Mutational series of a minibinder against a MarR-family regulator

The target is a MarR-family DNA-binding transcriptional regulator from Actinomycetes.

Target sequence: MADKTPEGTPAAAPAGPSAPATLTAAPGYQVRRLYQAYLAGWLRTVGPTLTGPQFAVLTTVGVSPGCDQSSLASAVALDTSTMADLARRLEDRGLLERRTAAADGRRKLLFLTAEGERTLREADGRARELNERLLAPYEPADRERLLRELTALADDWERLSTGI

Starting binder sequence: GELERQLRRLARELLEALAETRRHREEAARQGETPASRRQEKRDRRRVGDLYEQVAAVFAEFQKTGDPAIIEAMDRFYLAVQLEMHELGLF

Structure prediction before any mutation:
């Protein structure tokens, strides 16, 4: 495994050797780079106390109050153990409220608290700021096309690799 | 000061918990999943998550008056930690 042969300087940044062409042609490498960059932006703009998955949960519950915990796990691509722990933590922080479904004592229905709504509103504003910075190089029509392509790619890869 | 020492201690504990979680995951991968390994995974997730939240709480307080160089180092710390948590399926 000796594919460390930087060729030229990248057009944008002189921050060290370029990755070799065999690596940059791999979709997984580019996906990892995108995720790392997005996460760094998230931490700097939104901060570490509300993670991306926590934000996704609050957003989804805000749109669909009373959704059940297992359906939410599927919607945000988390397994049931991870979702249970995340929901518990959000409830412990006073952002989320879980209620037992009257017809099924094992189902948990999720609602935002008043503090959860405030937290979501603030985080949404900061997430929009991040998204604007990340997409700033693109004209609006190009942004729309890019997002459609990313969405389609994610949908395709999820179908190919899992049963969701 | 006290906040900085507390932050350093909690950050070290978080890194240790991540290292232990990685060892547990590697062992389970070699030997196959069992009820015991699943229970260990739940304990690891809880411990790492608890430590992460403690670090975040102390850091939020530190940010109010803390050294900018340490704040910048913590940004890099969080990036490394969240990437590791994602790799380990804790996230």
């Amino acid at each position: 495994m000796a594919d460390k042969t930087p060729e030229g300087t990248p057009a944008a940044a002189p921050a060290g050797p370029s990755a070799p062409a065999t690596l940059t042609a791999a979709p997984g490498y580019q996906v990892r780079r995108l995720y790392q960059a997005y996460l760094a932006g998230w931490l700097r703009t939104v901060g570490p106390t509300l993670t991306g998955p926590q934000f996704a949960v609050l957003t989804t519950v805000g749109v669909s109050p009373g959704c059940d915990q297992s359906s939410l796990a599927s919607a945000v691509a988390l397994d049931t153990s991870t979702m249970a722990d995340l929901a518990r933590r959000l409830e412990d922080r006073g952002l989320l409220e879980r209620r037992t479904a009257a017809a099924d004592g094992r189902r948990k229905l999720l609602f935002l608290t008043a503090e959860g709504e405030r937290t979501l509103r603030e985080a949404d504003g900061r997430a929009r700021e991040l998204n604007e910075r990340l997409l700033a190089p693109y004209e609006p029509a190009d942004r729309e096309r890019l997002l459609r392509e990313l969405t389609a790619l994610a949908d395709d890869w999820e179908r190919l690799s899992t049963g969701i | 000061g006290e906040l900085e020492r507390q932050l350093r201690r909690l950050a070290r504990e978080l890194l240790e918990a991540l290292a232990e979680t990685r060892r547990h995951r590697e062992e389970a991968a070699r030997q196959g999943e069992t009820p015991a390994s699943r229970r260990q995974e739940k304990r690891d997730r809880r411990r790492v998550g608890d430590l992460y939240e403690q670090v975040a709480a102390v850091f939020a307080e530190f940010q109010k008056t803390g050294d900018p160089a340490i704040i910048e180092a913590m940004d890099r710390f969080y990036l490394a930690v969240q990437l590791e948590m994602h790799e380990l399926g804790l996230f």

All structures and outcomes described here are computational predictions, and none has been measured in the laboratory.

1. Y78F, in binder helix 3, is predicted to strengthen binding greatly. Both rings lie against target L43 and P48, but with phenylalanine, binder Y52, A56 and F59 also close in on P48. Binder E53 loses its packing against target R89, and binder H86 leaves target Y35. Removing the polar hydroxyl probably lets a snugger nonpolar cluster form around the proline. This variant becomes the working design.

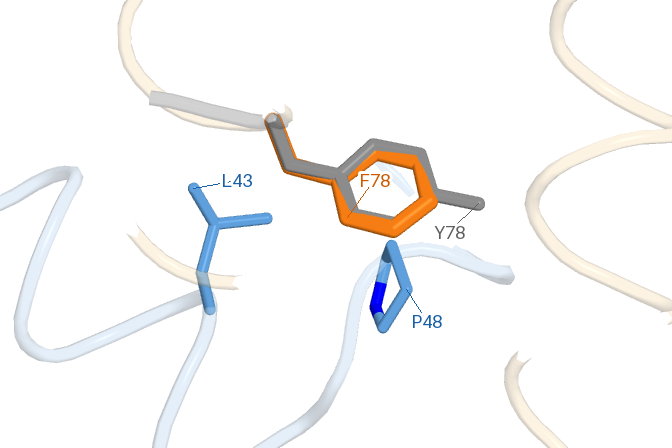
Y78F beside target L43 and P48, with the old side chain in gray, the new one in orange and target residues in blue. Here and below, any dashes link polar atoms that lie close in one sampled model; the description keeps to bonds found in a majority of the models.

2. With E53D, in helix 2, predicted binding is improved. The shorter acid keeps the salt bridge to target R89, while binder D50 moves its own salt bridge from R89 to target R88. Binder R46 trades a backbone hydrogen bond to R89 for packing against R88. The gain may come from giving each target arginine its own acidic partner. The mutation is carried forward.

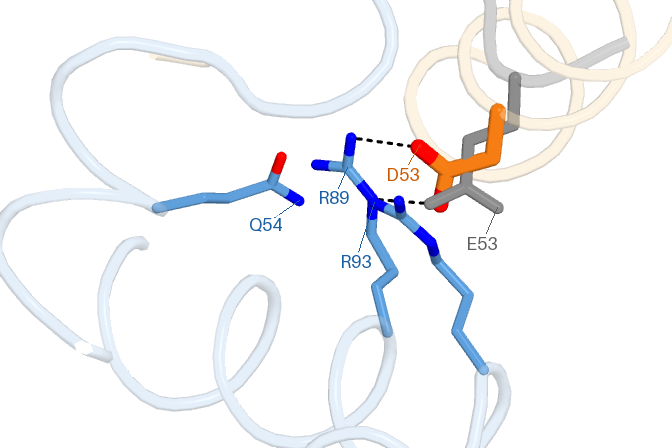
E53D with target Q54, R89 and R93.

3. D53G is expected to give a much weaker binder. The complex cannot be modelled reliably, so its contacts cannot be read. Glycine lacks the carboxylate that pairs with target R89 and also tends to destabilize helices, and either effect could contribute. The working design keeps D53.

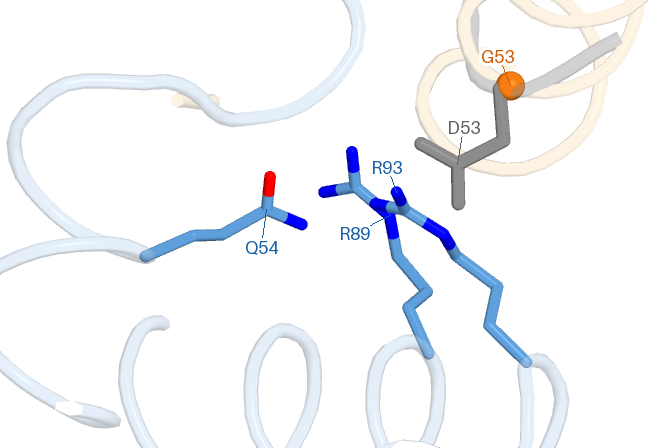
D53G overlaid on the working design's pose, with target Q54, R89 and R93.

4. L79D, in helix 3, leaves predicted binding essentially unchanged. Leucine rests on target L39, A40 and L43, whereas aspartate gives up this nonpolar patch and forms a salt bridge with target R44. Binder Q82 also reaches L43, and binder F91 gains a backbone hydrogen bond to target Q54 and contact with target L78. The new interactions plausibly offset the lost packing. The mutation is not adopted.

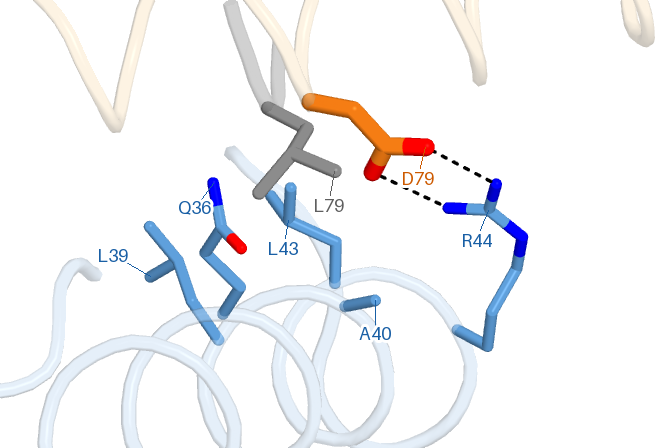
L79D with target Q36, L39, A40, L43 and R44.

5. F78V is predicted to weaken binding. Valine still touches target L43 but falls short of target P48, and binder Y52 also loses its packing against that proline. A small, β-branched residue may fill this space poorly, and it is generally less suited to a helix. F78 stays.

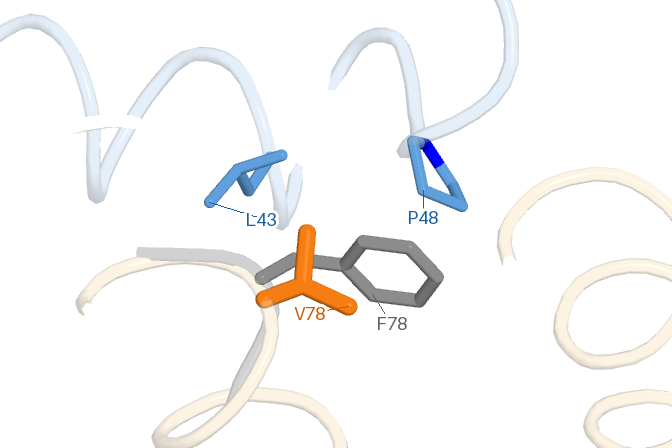
F78V with target L43 and P48.

6. Predicted binding is about the same with R46N, in helix 2. The original arginine lies against target R88, bringing like charges together. Asparagine instead hydrogen-bonds to R88 and contacts target D85. Binder K42 and R45 gain salt bridges to D85, and R45 adds a hydrogen bond to target S81. These favorable-looking contacts bring no net benefit, perhaps because water competes for such polar groups. The working design retains R46.

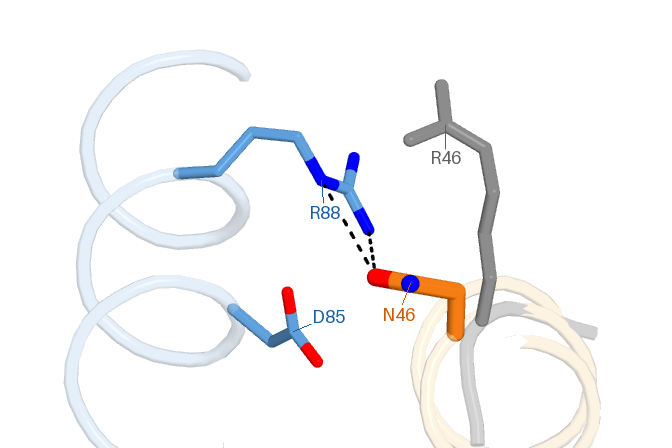
R46N with target D85 and R88.

7. R46A is predicted to be harmless, though no improvement. Alanine only grazes target D85 and R88, so the arginine's packing and its charge repulsion disappear together. The two may roughly cancel, or neither may matter much. The variant is set aside.

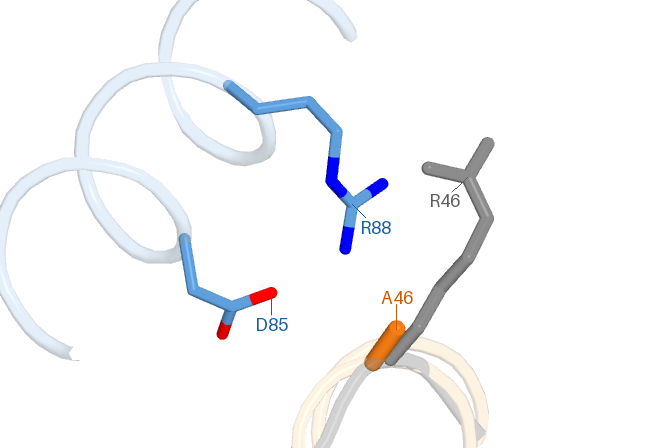
R46A with target D85 and R88.

8. L83F, in helix 3, has no appreciable effect on predicted binding. Like leucine, phenylalanine contacts target Y35 and Q36, but it exchanges target L39 for R32. Binder F91 gains a backbone hydrogen bond to target R89. The site appears to accept either hydrophobic side chain, and L83 is kept.

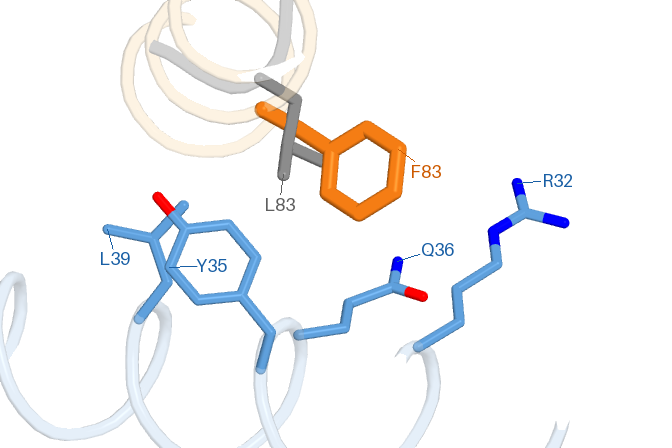
L83F with target R32, Y35, Q36 and L39.

9. With R46Y, predicted binding is reduced. Tyrosine loses the arginine's packing against target R88 and makes only marginal contact with it and with target D85. Alanine is just as detached and carries no penalty, so the contacts do not explain the result. A bulky, rigid ring may be harder to accommodate here than a small or flexible side chain. The mutation is dropped.

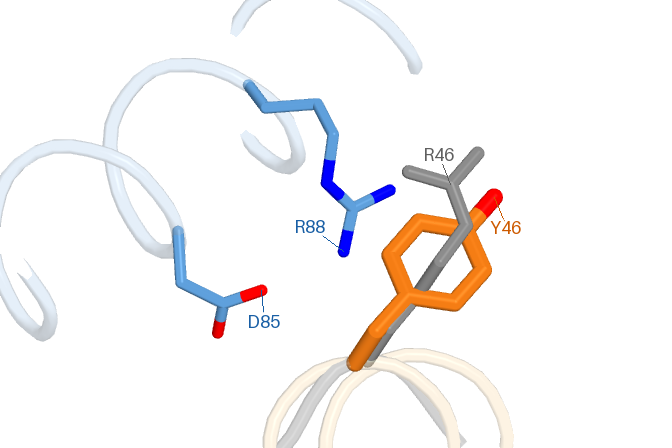
R46Y with target D85 and R88.

10. D53Y is predicted to be very harmful. The ring lies against target T49 and R93 but cannot replace the salt bridge to target R89. Binder D50 picks up R89 instead, and binder R45 loses its hydrogen bond to target T82. Together with the glycine variant, this suggests that the acid is needed at position 53 itself, and that D50 cannot stand in for it. D53 remains.

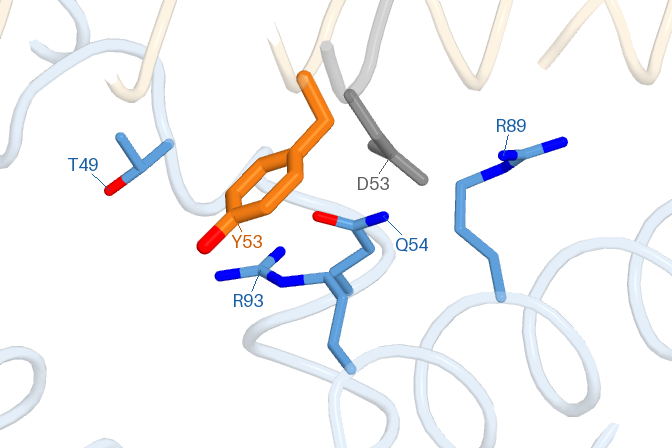
D53Y with target T49, Q54, R89 and R93.

11. The F78M variant is expected to bind about as well as the working design. Methionine contacts target L43 but not P48, and binder Y52 loses its packing against P48. Valine causes the same losses, so they alone cannot account for its penalty. A better reading may be that position 78 prefers a large, wholly nonpolar side chain, which phenylalanine and methionine provide and tyrosine and valine do not. F78 is retained.

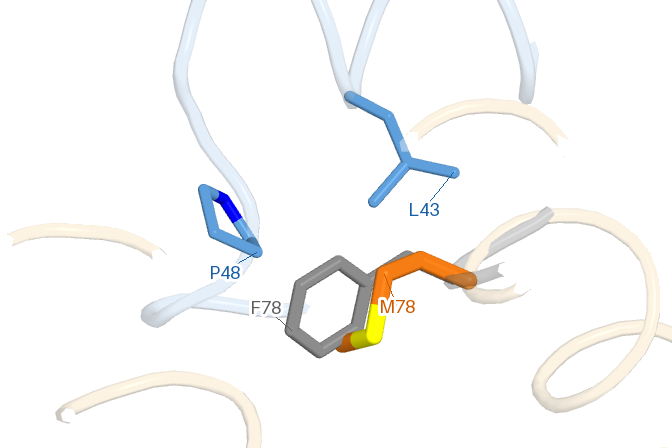
F78M with target L43 and P48.

12. Predicted binding is weaker with G49F, in helix 2. Glycine makes little contact with target R89, whereas phenylalanine presses against it. Binder D50 switches from target R88 back to R89, and binder R46 and Y52 lose their packing against target R88 and P48, respectively. A new salt bridge between binder D75 and target R44 does not make up the difference. The ring probably crowds the arrangement around the target arginines, and the working design keeps G49.

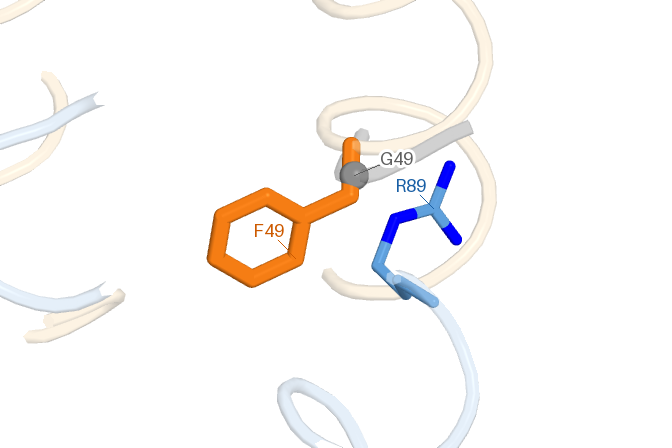
G49F with target R89.

13. A56Y, also in helix 2, is predicted to weaken binding sharply. Tyrosine keeps alanine's contacts with target P48 and T49 and even adds a hydrogen bond to T49. However, binder Y52, a helical turn away, loses both its packing against P48 and its hydrogen bond to the P48 backbone. The larger residue seems to displace a more valuable neighbor. A56 stays.

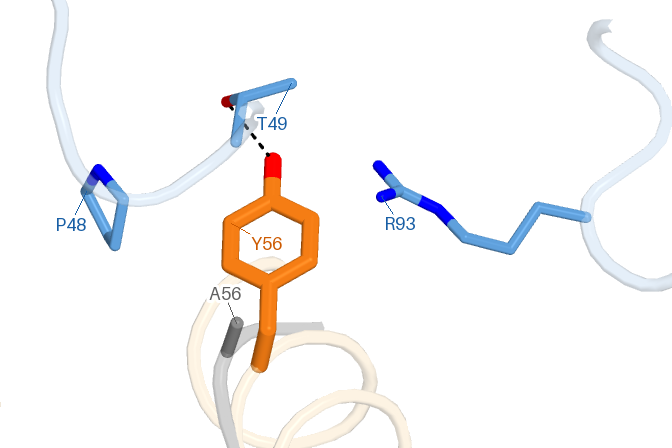
A56Y with target P48, T49 and R93.

14. With Y52E, predicted binding is greatly reduced. Tyrosine sits against target P48 and T51 and hydrogen-bonds to the P48 backbone. Glutamate abandons these contacts for a salt bridge with target R89, which already has binder D53 as a partner in the working design. As with A56Y, the result points to Y52 as an anchor on this target loop. The mutation is not kept.

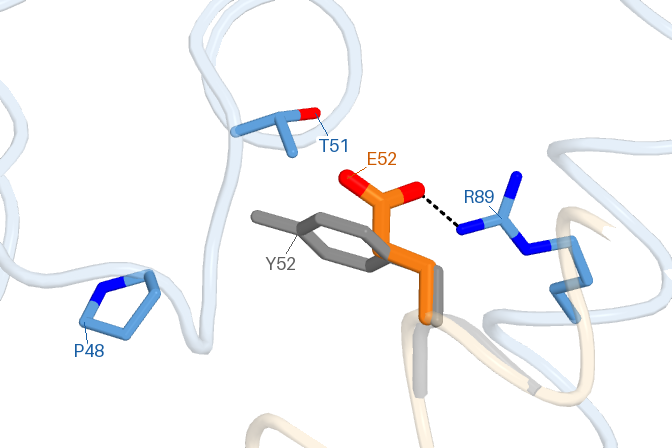
Y52E with target P48, T51 and R89.

15. D75Y, in helix 3, is expected to make a stronger binder. Aspartate scarcely reaches target L43, whereas tyrosine lies across target L43 and R44, and binder E72 gains a salt bridge to R44. The ring probably extends the nonpolar contact around L43 while E72 pairs with the arginine's charge. The mutation joins the working design.

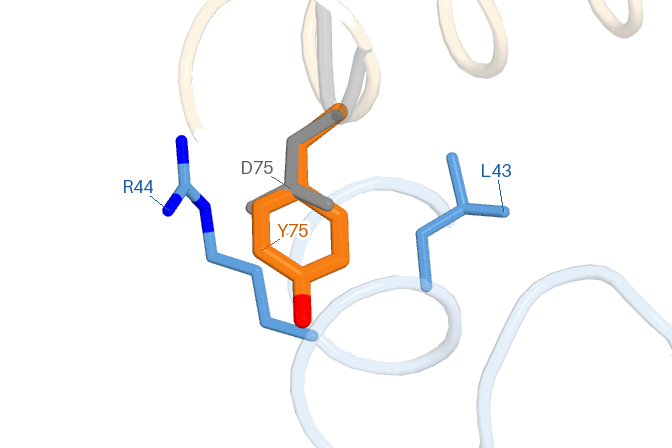
D75Y with target L43 and R44.

The best design of the series is Y78F/E53D/D75Y. Its predicted binding is much stronger than that of the starting binder, and its interface is modelled with confidence.

Final binder sequence: GELERQLRRLARELLEALAETRRHREEAARQGETPASRRQEKRDRRRVGDLYDQVAAVFAEFQKTGDPAIIEAMYRFFLAVQLEMHELGLF

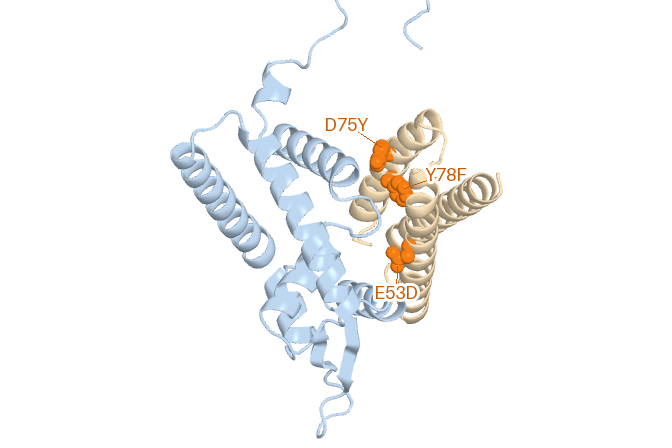
The whole final complex, with the target in pale blue, the binder in pale orange and the side chains of Y78F/E53D/D75Y as orange spheres.

The predictions favor a binder that encloses target P48 and covers the nonpolar patch around target L43. On helix 2, this calls for Y52, which offers both a ring and a hydrogen bond to the target backbone, and a small residue at 56, with F59 alongside. On helix 3, it calls for a large nonpolar residue at 78, either phenylalanine or methionine, and for tyrosine over aspartate at 75. Opposite target R89, the predictions favor an acid at binder position 53, preferably aspartate, with glycine leaving room at 49 and binder D50 pairing with target R88.

Binder positions 46, 79 and 83 are more permissive: asparagine or alanine at 46, aspartate at 79 and phenylalanine at 83 each leave predicted binding about the same. The predictions disfavor removing the acid at 53, trading Y52 for an acid, using tyrosine or valine at 78, and placing bulky rings at 46, 49 or 56, even where the new side chain makes contacts of its own.